User: A lone tryptophan sits on a strand of my target, dihydroneopterin aldolase. What makes a better minibinder for the surface around it?

Target sequence: MQSLLSHPSLMDCRRLFLRDYEVWINIGVHDFEKKGEQRVLINVDLYIPLAVSTPKDDELDEVVDYDFIRRTIGLRVKQGHIHLQETLCDDILALMLAHPRVRAARVSTEKPDVYPDCDAVGCEVFGIAEPK

Starting binder, 86 residues: SEASRAAFLMATLQRYIDDYLLEEVPEDEQRRALAEIAALLAGGPTVSTAQAALRFLKAFDREFRRRERRGGGRGGRRRRHRRRHR

Predicted starting complex, target first:
């Protein structure tokens, strides 16, 4: 997974990330997917300007708390059955970009248990926040 | 919940058996795979045992396809046709 810190518009950012976050959720359009919760692995990269995320007093409120990512995903997945991975992926991206300190985010979701002959099927999206 | 997660995994396991194992694997190897799956599920279908069964079947399928590619010189065999209805 390639970091975007060398990109001209993100060179002044810090990357905060959540790797392979496993959730069990109600997702999918197929009948077998509606029989129960399926595990989904979620990856998030947040690009946060150093100007608003460089601690001077080693205090949590000086940075974006990575618990924000987990809590926000948790709240989204509890809102009922999700049909498409694209919907989940796009909604998480929008929620990440809504954070006042986030300039850009990359989000991916994957289902490891759909096919026996591949490791997973997934969706990935990247977005840049509107000026805040 | 544990029950909801186990239900999904068992439905997935059944789908893998019906669509891949029974359609693509010779009968003697089918029996061996099914016996191993039954052994893994002997304590009941939990998330843990269903995941173990799914991991086994994924590895079995990967091994079977690997042997088919190696056996290409051995076999020259055409793969059995899948039937669209089962």
């Amino acid at each position: 997974m390639q970091s975007l810190l060398s990109h001209p518009s993100l060179m002044d950012c810090r990357r905060l990330f959540l790797r392979d976050y496993e959730v069990w959720i109600n997702i999918g359009v197929h009948d077998f997917e509606k029989k129960g919760e399926q595990r989904v692995l979620i990856n998030v990269d947040l690009y946060i300007p150093l100007a608003v995320s460089t601690p001077k007093d080693d205090e949590l409120d000086e940075v974006v708390d990575y618990d924000f990512i987990r809590r926000t995903i948790g709240l989204r997945v509890k809102q009922g059955h999700i049909h498409l991975q694209e919907t989940l992926c796009d909604d998480i991206l929008a929620l990440m970009l809504a954070h006042p300190r986030v300039r850009a985010a990359r989000v991916s979701t994957e289902k490891p248990d759909v096919y026996p002959d591949c490791d997973a099927v997934g969706c990935e999206v990247f977005g840049i926040a509107e000026p805040k | 919940s544990e029950a909801s997660r186990a239900a999904f995994l068992m439905a997935t396991l059944q789908r893998y058996i019906d669509d891949y194992l029974l359609e693509e694997v010779p009968e003697d190897e089918q029996r061996r795979a099914l016996a191993e799956i039954a052994a893994l599920l002997a304590g009941g279908p939990t998330v843990s045992t269903a995941q173990a069964a799914l991991r086994f079947l994924k590895a079995f399928d990967r091994e079977f396809r690997r042997r088919e590619r190696r056996g290409g010189g051995r076999g020259g065999r055409r793969r059995r046709h899948r039937r669209r209805h089962r």

Expert: Every structure and outcome here is a computed prediction, with no experimental check. Each round mutates the binder and compares it with the parent sequence, the best design so far. At the start, the model cannot place the binder on the target with confidence.

User: What does R5Y do, in the binder's first helix?

Expert: Without a settled pose, Arg5 has no contacts to describe. The variant scores below the parent sequence and is dropped. Its placement is also uncertain, so the structure offers no explanation.

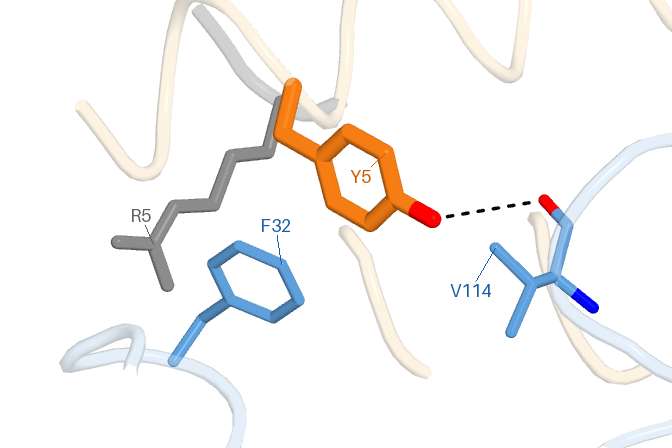
R5Y near target Phe32 and Val114, with the old binder overlaid on the new pose, the old side chain gray, the new one orange and target residues blue. These views use one predicted model apiece and draw its polar contacts as dashes; only those that persist from model to model count as bonds in the text.

User: And R15Y, further along that helix?

Expert: Arg15 likewise has no reliable partner. The mutation is predicted to weaken binding, and there is still no dependable pose to interpret.

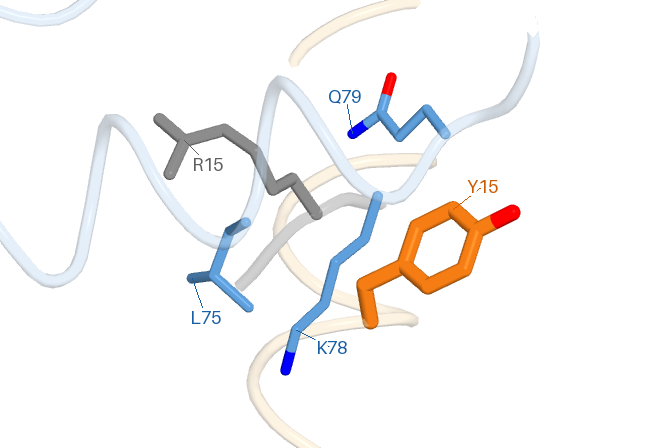
R15Y near target Leu75, Lys78 and Gln79, with the old binder overlaid on the new pose.

User: What about F8I together with L9R?

Expert: Phe8 and Leu9 are first-helix neighbours with no assignable contacts yet. The pair gives a predicted loss, so the starting design stays. The pose remains unresolved, and the two effects cannot be separated.

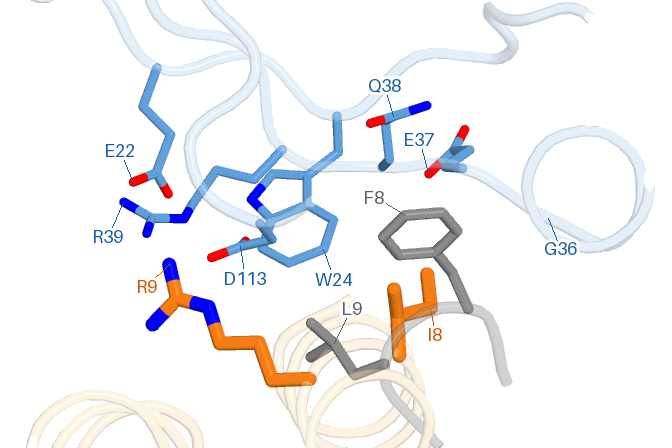
F8I and L9R, with target residues including Trp24, Glu37 and Arg39.

User: How does Y16W fare?

Expert: Tyr16, also in the first helix, has no defined contacts. The modelled interaction gets far stronger, and this becomes the parent sequence. The binder now has a definite pose, with Trp16 lying against the target's loop at Asp113, Val114, Tyr115 and Pro116 and hydrogen bonding to the Val114 backbone. The indole probably anchors it by combining a broad surface with a well-placed NH donor.

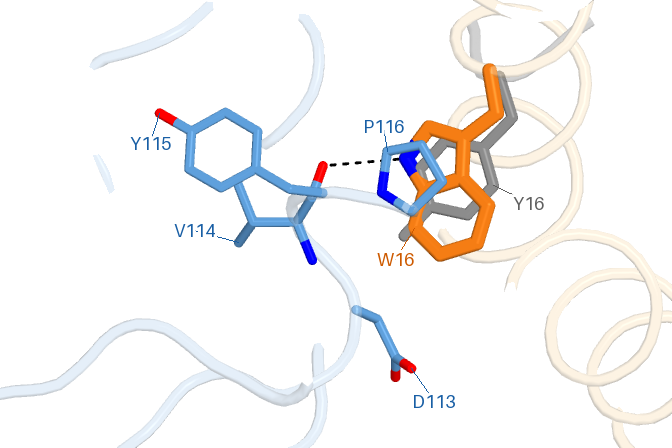
Y16W with target Asp113, Val114, Tyr115 and Pro116.

User: What happens with T12V?

Expert: Thr12, in the first helix, only grazes target Asp113. The prediction is essentially unchanged, so threonine stays. Val12 and binder Ala11 now meet target Phe32, while binder Leu54 leaves target Asp113 and binder Lys58 loses its hydrogen bond to the target's Asp119 backbone. These changes may cancel out.

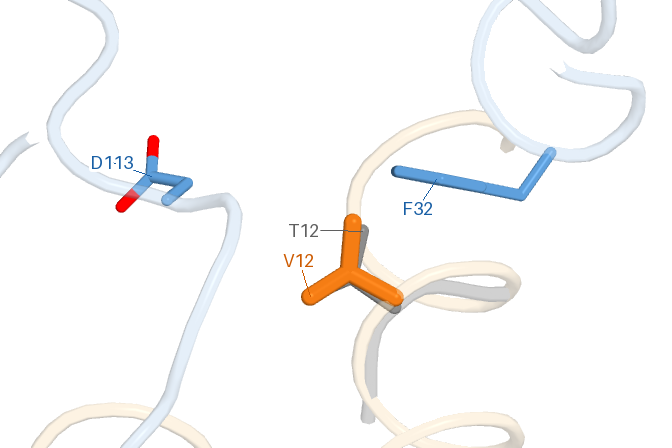
T12V with target Phe32 and Asp113.

User: And L9Y?

Expert: Leu9 rests on that lone tryptophan, target Trp24. This variant scores far below the parent sequence. Tyr9 still touches Trp24 and adds a hydrogen bond to target Asp113, but binder Leu54, Lys58 and Asp61 lose contacts with the target's loop. The larger ring may shift the binder enough to loosen that side.

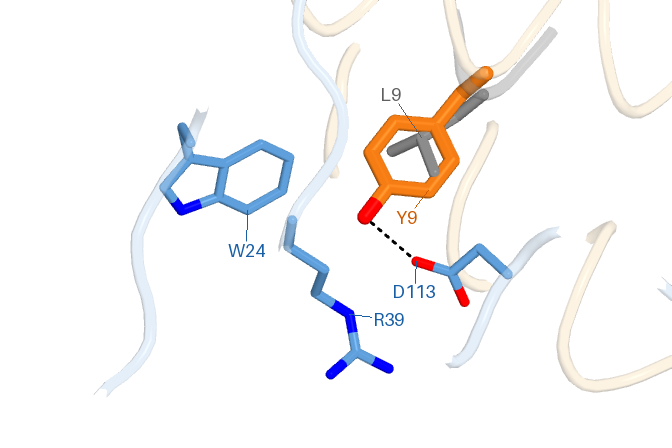
L9Y with target Trp24, Arg39 and Asp113.

User: What about L9E at the same position?

Expert: This again replaces the leucine on target Trp24. By the model, the design is far less likely to bind, and leucine stays. No reliable pose remains, plausibly because a carboxylate is costly to bury against an aromatic ring.

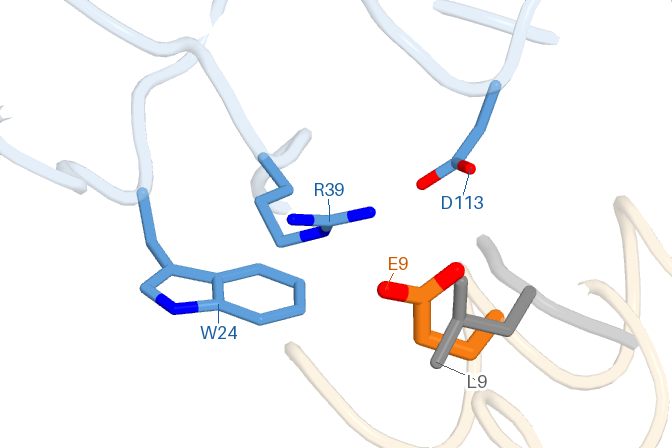
L9E with target Trp24, Arg39 and Asp113.

User: What does D61L do, in the third helix?

Expert: Asp61 lies against target Asp117, putting negative charges close together. The mutation is predicted to strengthen binding and is carried forward. Leu61 settles on target Pro116, and binder Lys58 hydrogen bonds to the target backbone at Cys118 instead of Asp119. Relief of repulsion and nonpolar contact with the proline ring may both contribute.

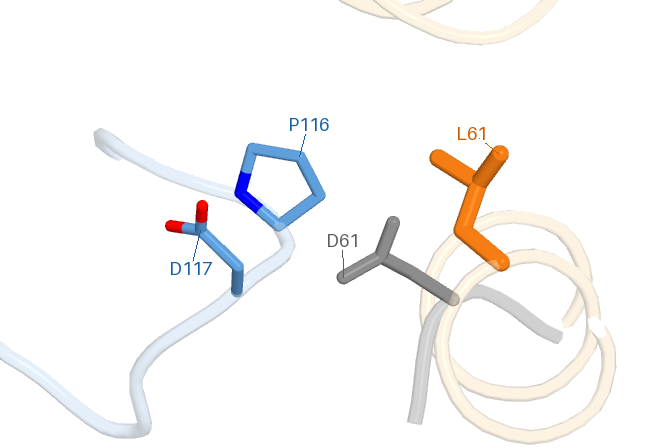
D61L with target Pro116 and Asp117.

User: How about S4Q with R65F?

Expert: Ser4, in the first helix, hydrogen bonds to the backbone of target Glu37, while Arg65, in the third, forms a salt bridge with target Asp117. The round brings a large predicted loss. Gln4 and Phe65 touch the same partners without those polar bonds, and binder Ala11 leaves target Lys35. Either mutation could be responsible.

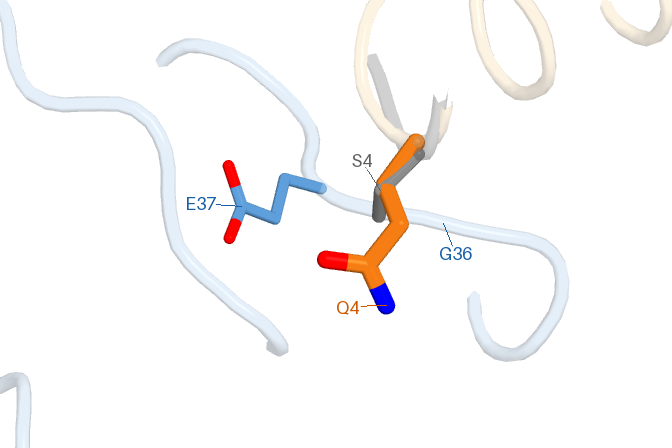
S4Q with target Gly36 and Glu37.

User: And S4F with R65D?

Expert: The same hydrogen bond and salt bridge are involved. The modelled interaction gets much weaker, so neither pair is kept. Phe4 only brushes target Gly36 and Glu37, Asp65 has no lasting contact, and binder Phe8 loses target Glu33 and Gly36. Bulk at position 4 or an acid near target Asp117 could each be costly.

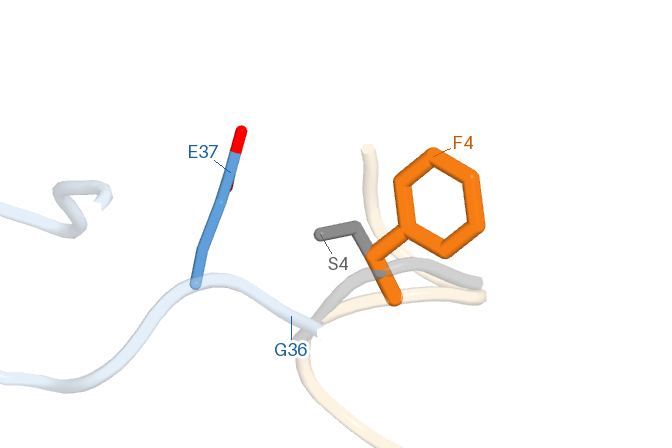
S4F with target Gly36 and Glu37.

User: What if T12V comes with S48E?

Expert: Thr12 skims target Asp113, and Ser48, in the third helix, has no steady partner on the target. The result is a predicted gain, and both mutations join the parent sequence. Val12 meets target Phe32, a reasonable nonpolar match, while Glu48 stays unengaged and binder Arg15 and Lys58 each give up a hydrogen bond to the target backbone. T12V alone is neutral in the earlier Asp61 background, so neither mutation can take the credit by itself.

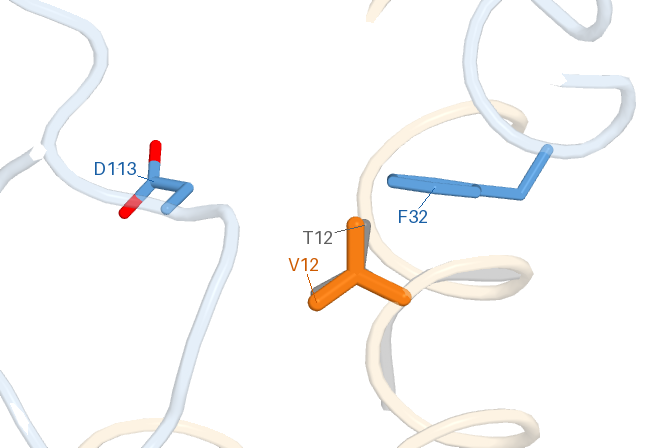
T12V with target Phe32 and Asp113.

User: What does F8S do?

Expert: Phe8 spreads across target Phe32, Glu33, Gly36, Glu37 and Gln38. The serine variant scores below the parent sequence. Ser8 hydrogen bonds to the Glu37 backbone, but the ring's packing is gone, and binder Ser1 and Ser4 lose their own bonds to that residue. A small polar group apparently cannot replace such broad coverage.

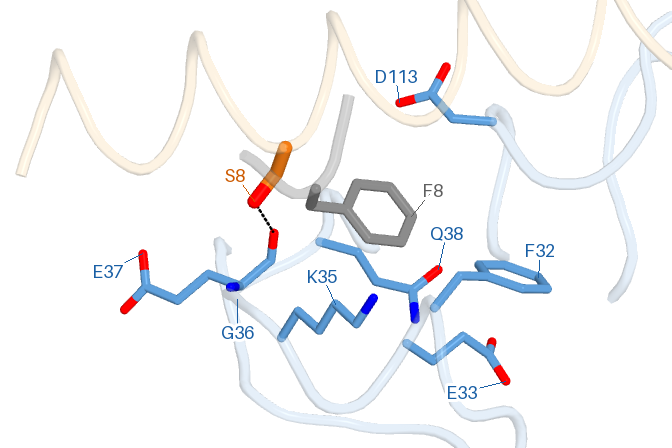
F8S with target residues including Phe32, Glu33, Gly36, Glu37 and Gln38.

User: And W16M?

Expert: Trp16 covers target Val114, Tyr115 and Pro116 and bonds to the Val114 backbone. Methionine makes the design less likely to bind, by the model. Met16 still reaches Tyr115 and Pro116 but cannot donate that hydrogen bond, which suggests that nonpolar character alone falls short here.

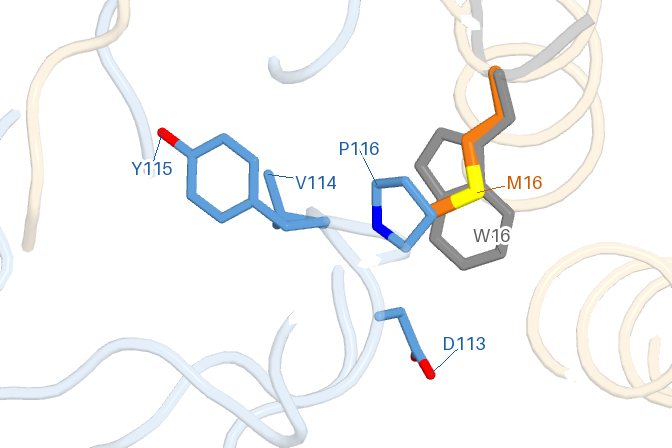
W16M with target Asp113, Val114, Tyr115 and Pro116.

User: How does R65K compare?

Expert: Arg65 pairs with target Asp117. The variant scores about level with the parent sequence, which is retained. Lys65 makes no persistent contact, so the salt bridge seems dispensable, at least while the position stays positive.

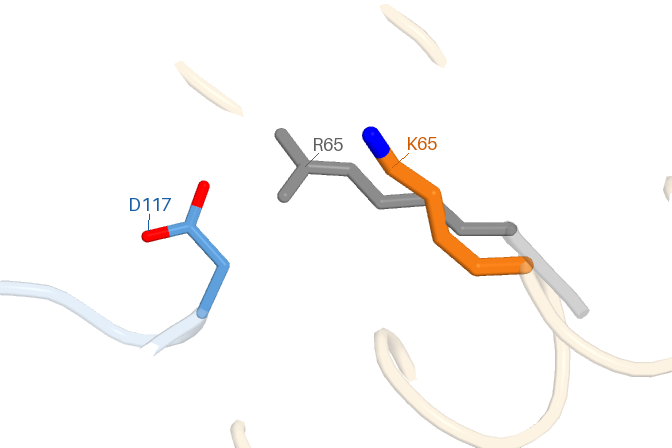
R65K with target Asp117.

User: What about R78H and R83H?

Expert: Arg78, in the fourth helix, and Arg83, in the loop beyond, have no stable contact with the target. Predicted binding is about the same, and the mutations are not kept. Neither histidine engages the target, which probably explains the indifference.

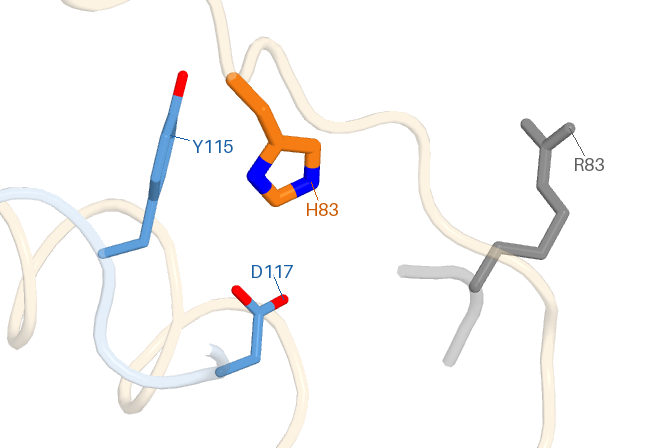
R83H near target Tyr115 and Asp117, with the old binder overlaid on the new pose.

User: What happens with L61N?

Expert: Leu61 sits on target Pro116. The modelled interaction gets weaker. Asn61 touches target Asp117 instead, as aspartate does, and binder Lys58 gains hydrogen bonds to the target backbone. Since asparagine is uncharged, leucine's advantage likely includes its fit against the proline as well as the removal of a charge.

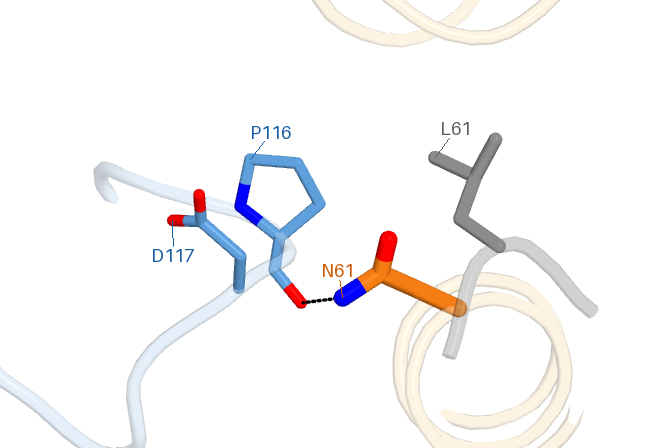
L61N with target Pro116 and Asp117.

User: And S4A with V47L?

Expert: Ser4 bonds to the backbone of target Glu37, and Val47, in the third helix, leans on target Trp24. Together the mutations are predicted to weaken binding. Ala4 touches Glu37 and bonds to it backbone to backbone, while Leu47 stays on Trp24. The cause could be the missing hydroxyl, the larger leucine or both.

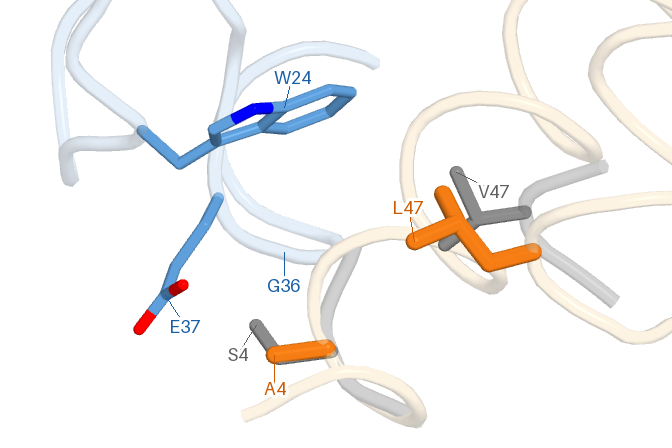
S4A and V47L with target Trp24, Gly36 and Glu37.

User: What does S4H do on its own?

Expert: It replaces the serine whose hydroxyl reaches the backbone of target Glu37. The outcome is a predicted loss. Like alanine, His4 contacts Glu37 and bonds through its own backbone. Every replacement tried here gives up the side-chain hydrogen bond, and this single mutation suggests that the bond matters.

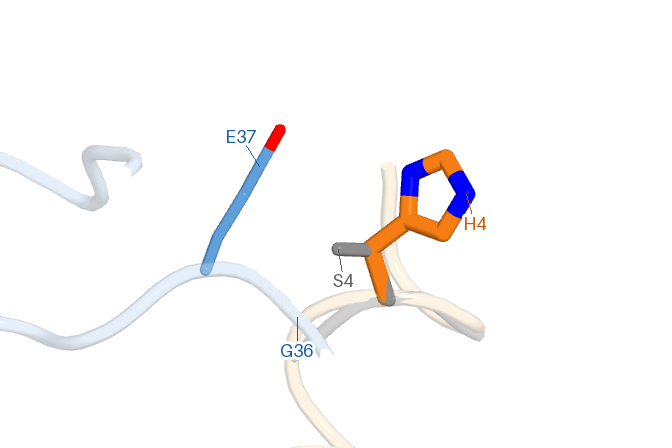
S4H with target Gly36 and Glu37.

User: Which design is best overall?

Expert: The one carrying T12V, Y16W, S48E and D61L. It scores far above the start and has a confidently predicted interface.

Final sequence: SEASRAAFLMAVLQRWIDDYLLEEVPEDEQRRALAEIAALLAGGPTVETAQAALRFLKAFLREFRRRERRGGGRGGRRRRHRRRHR

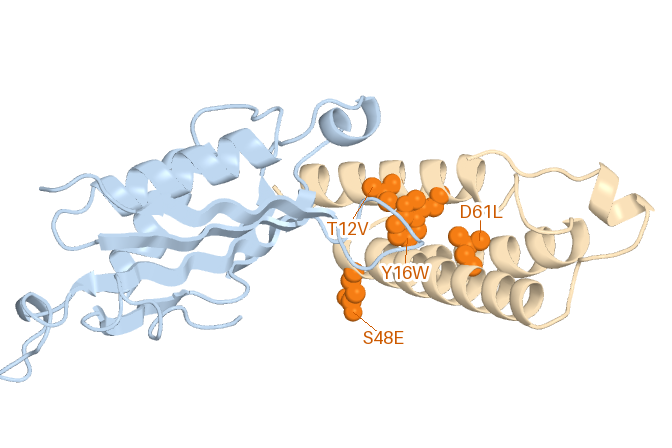
The whole final complex, with the target pale blue, the binder pale orange and side chains that differ from the start as orange spheres.

User: So what does this target want from a binder?

Expert: The predictions favor a helix that spans target Trp24, the stretch from Phe32 to Gln38, and the loop around Pro116. The clearest preference is tryptophan at binder position 16, covering that loop and bonding to its backbone. They also favor phenylalanine at 8 across the Phe32 stretch, leucine at 9 on Trp24, leucine at 61 on Pro116, and a small hydroxyl side chain at 4 for the backbone of target Glu37.

Binder Val12 and Glu48 are supported only as a pair. Binder Arg5 meets target Trp24 and Glu37 in the final model, and binder Arg15 lies on target Phe32, though neither is varied in that pose. Position 65 accepts arginine or lysine.

The predictions argue against tyrosine or a charge at binder position 9, aspartate or asparagine at 61, replacing Ser4, and giving up the rings at 8 and 16. They also disfavor adding a hydrogen bond at the expense of existing packing.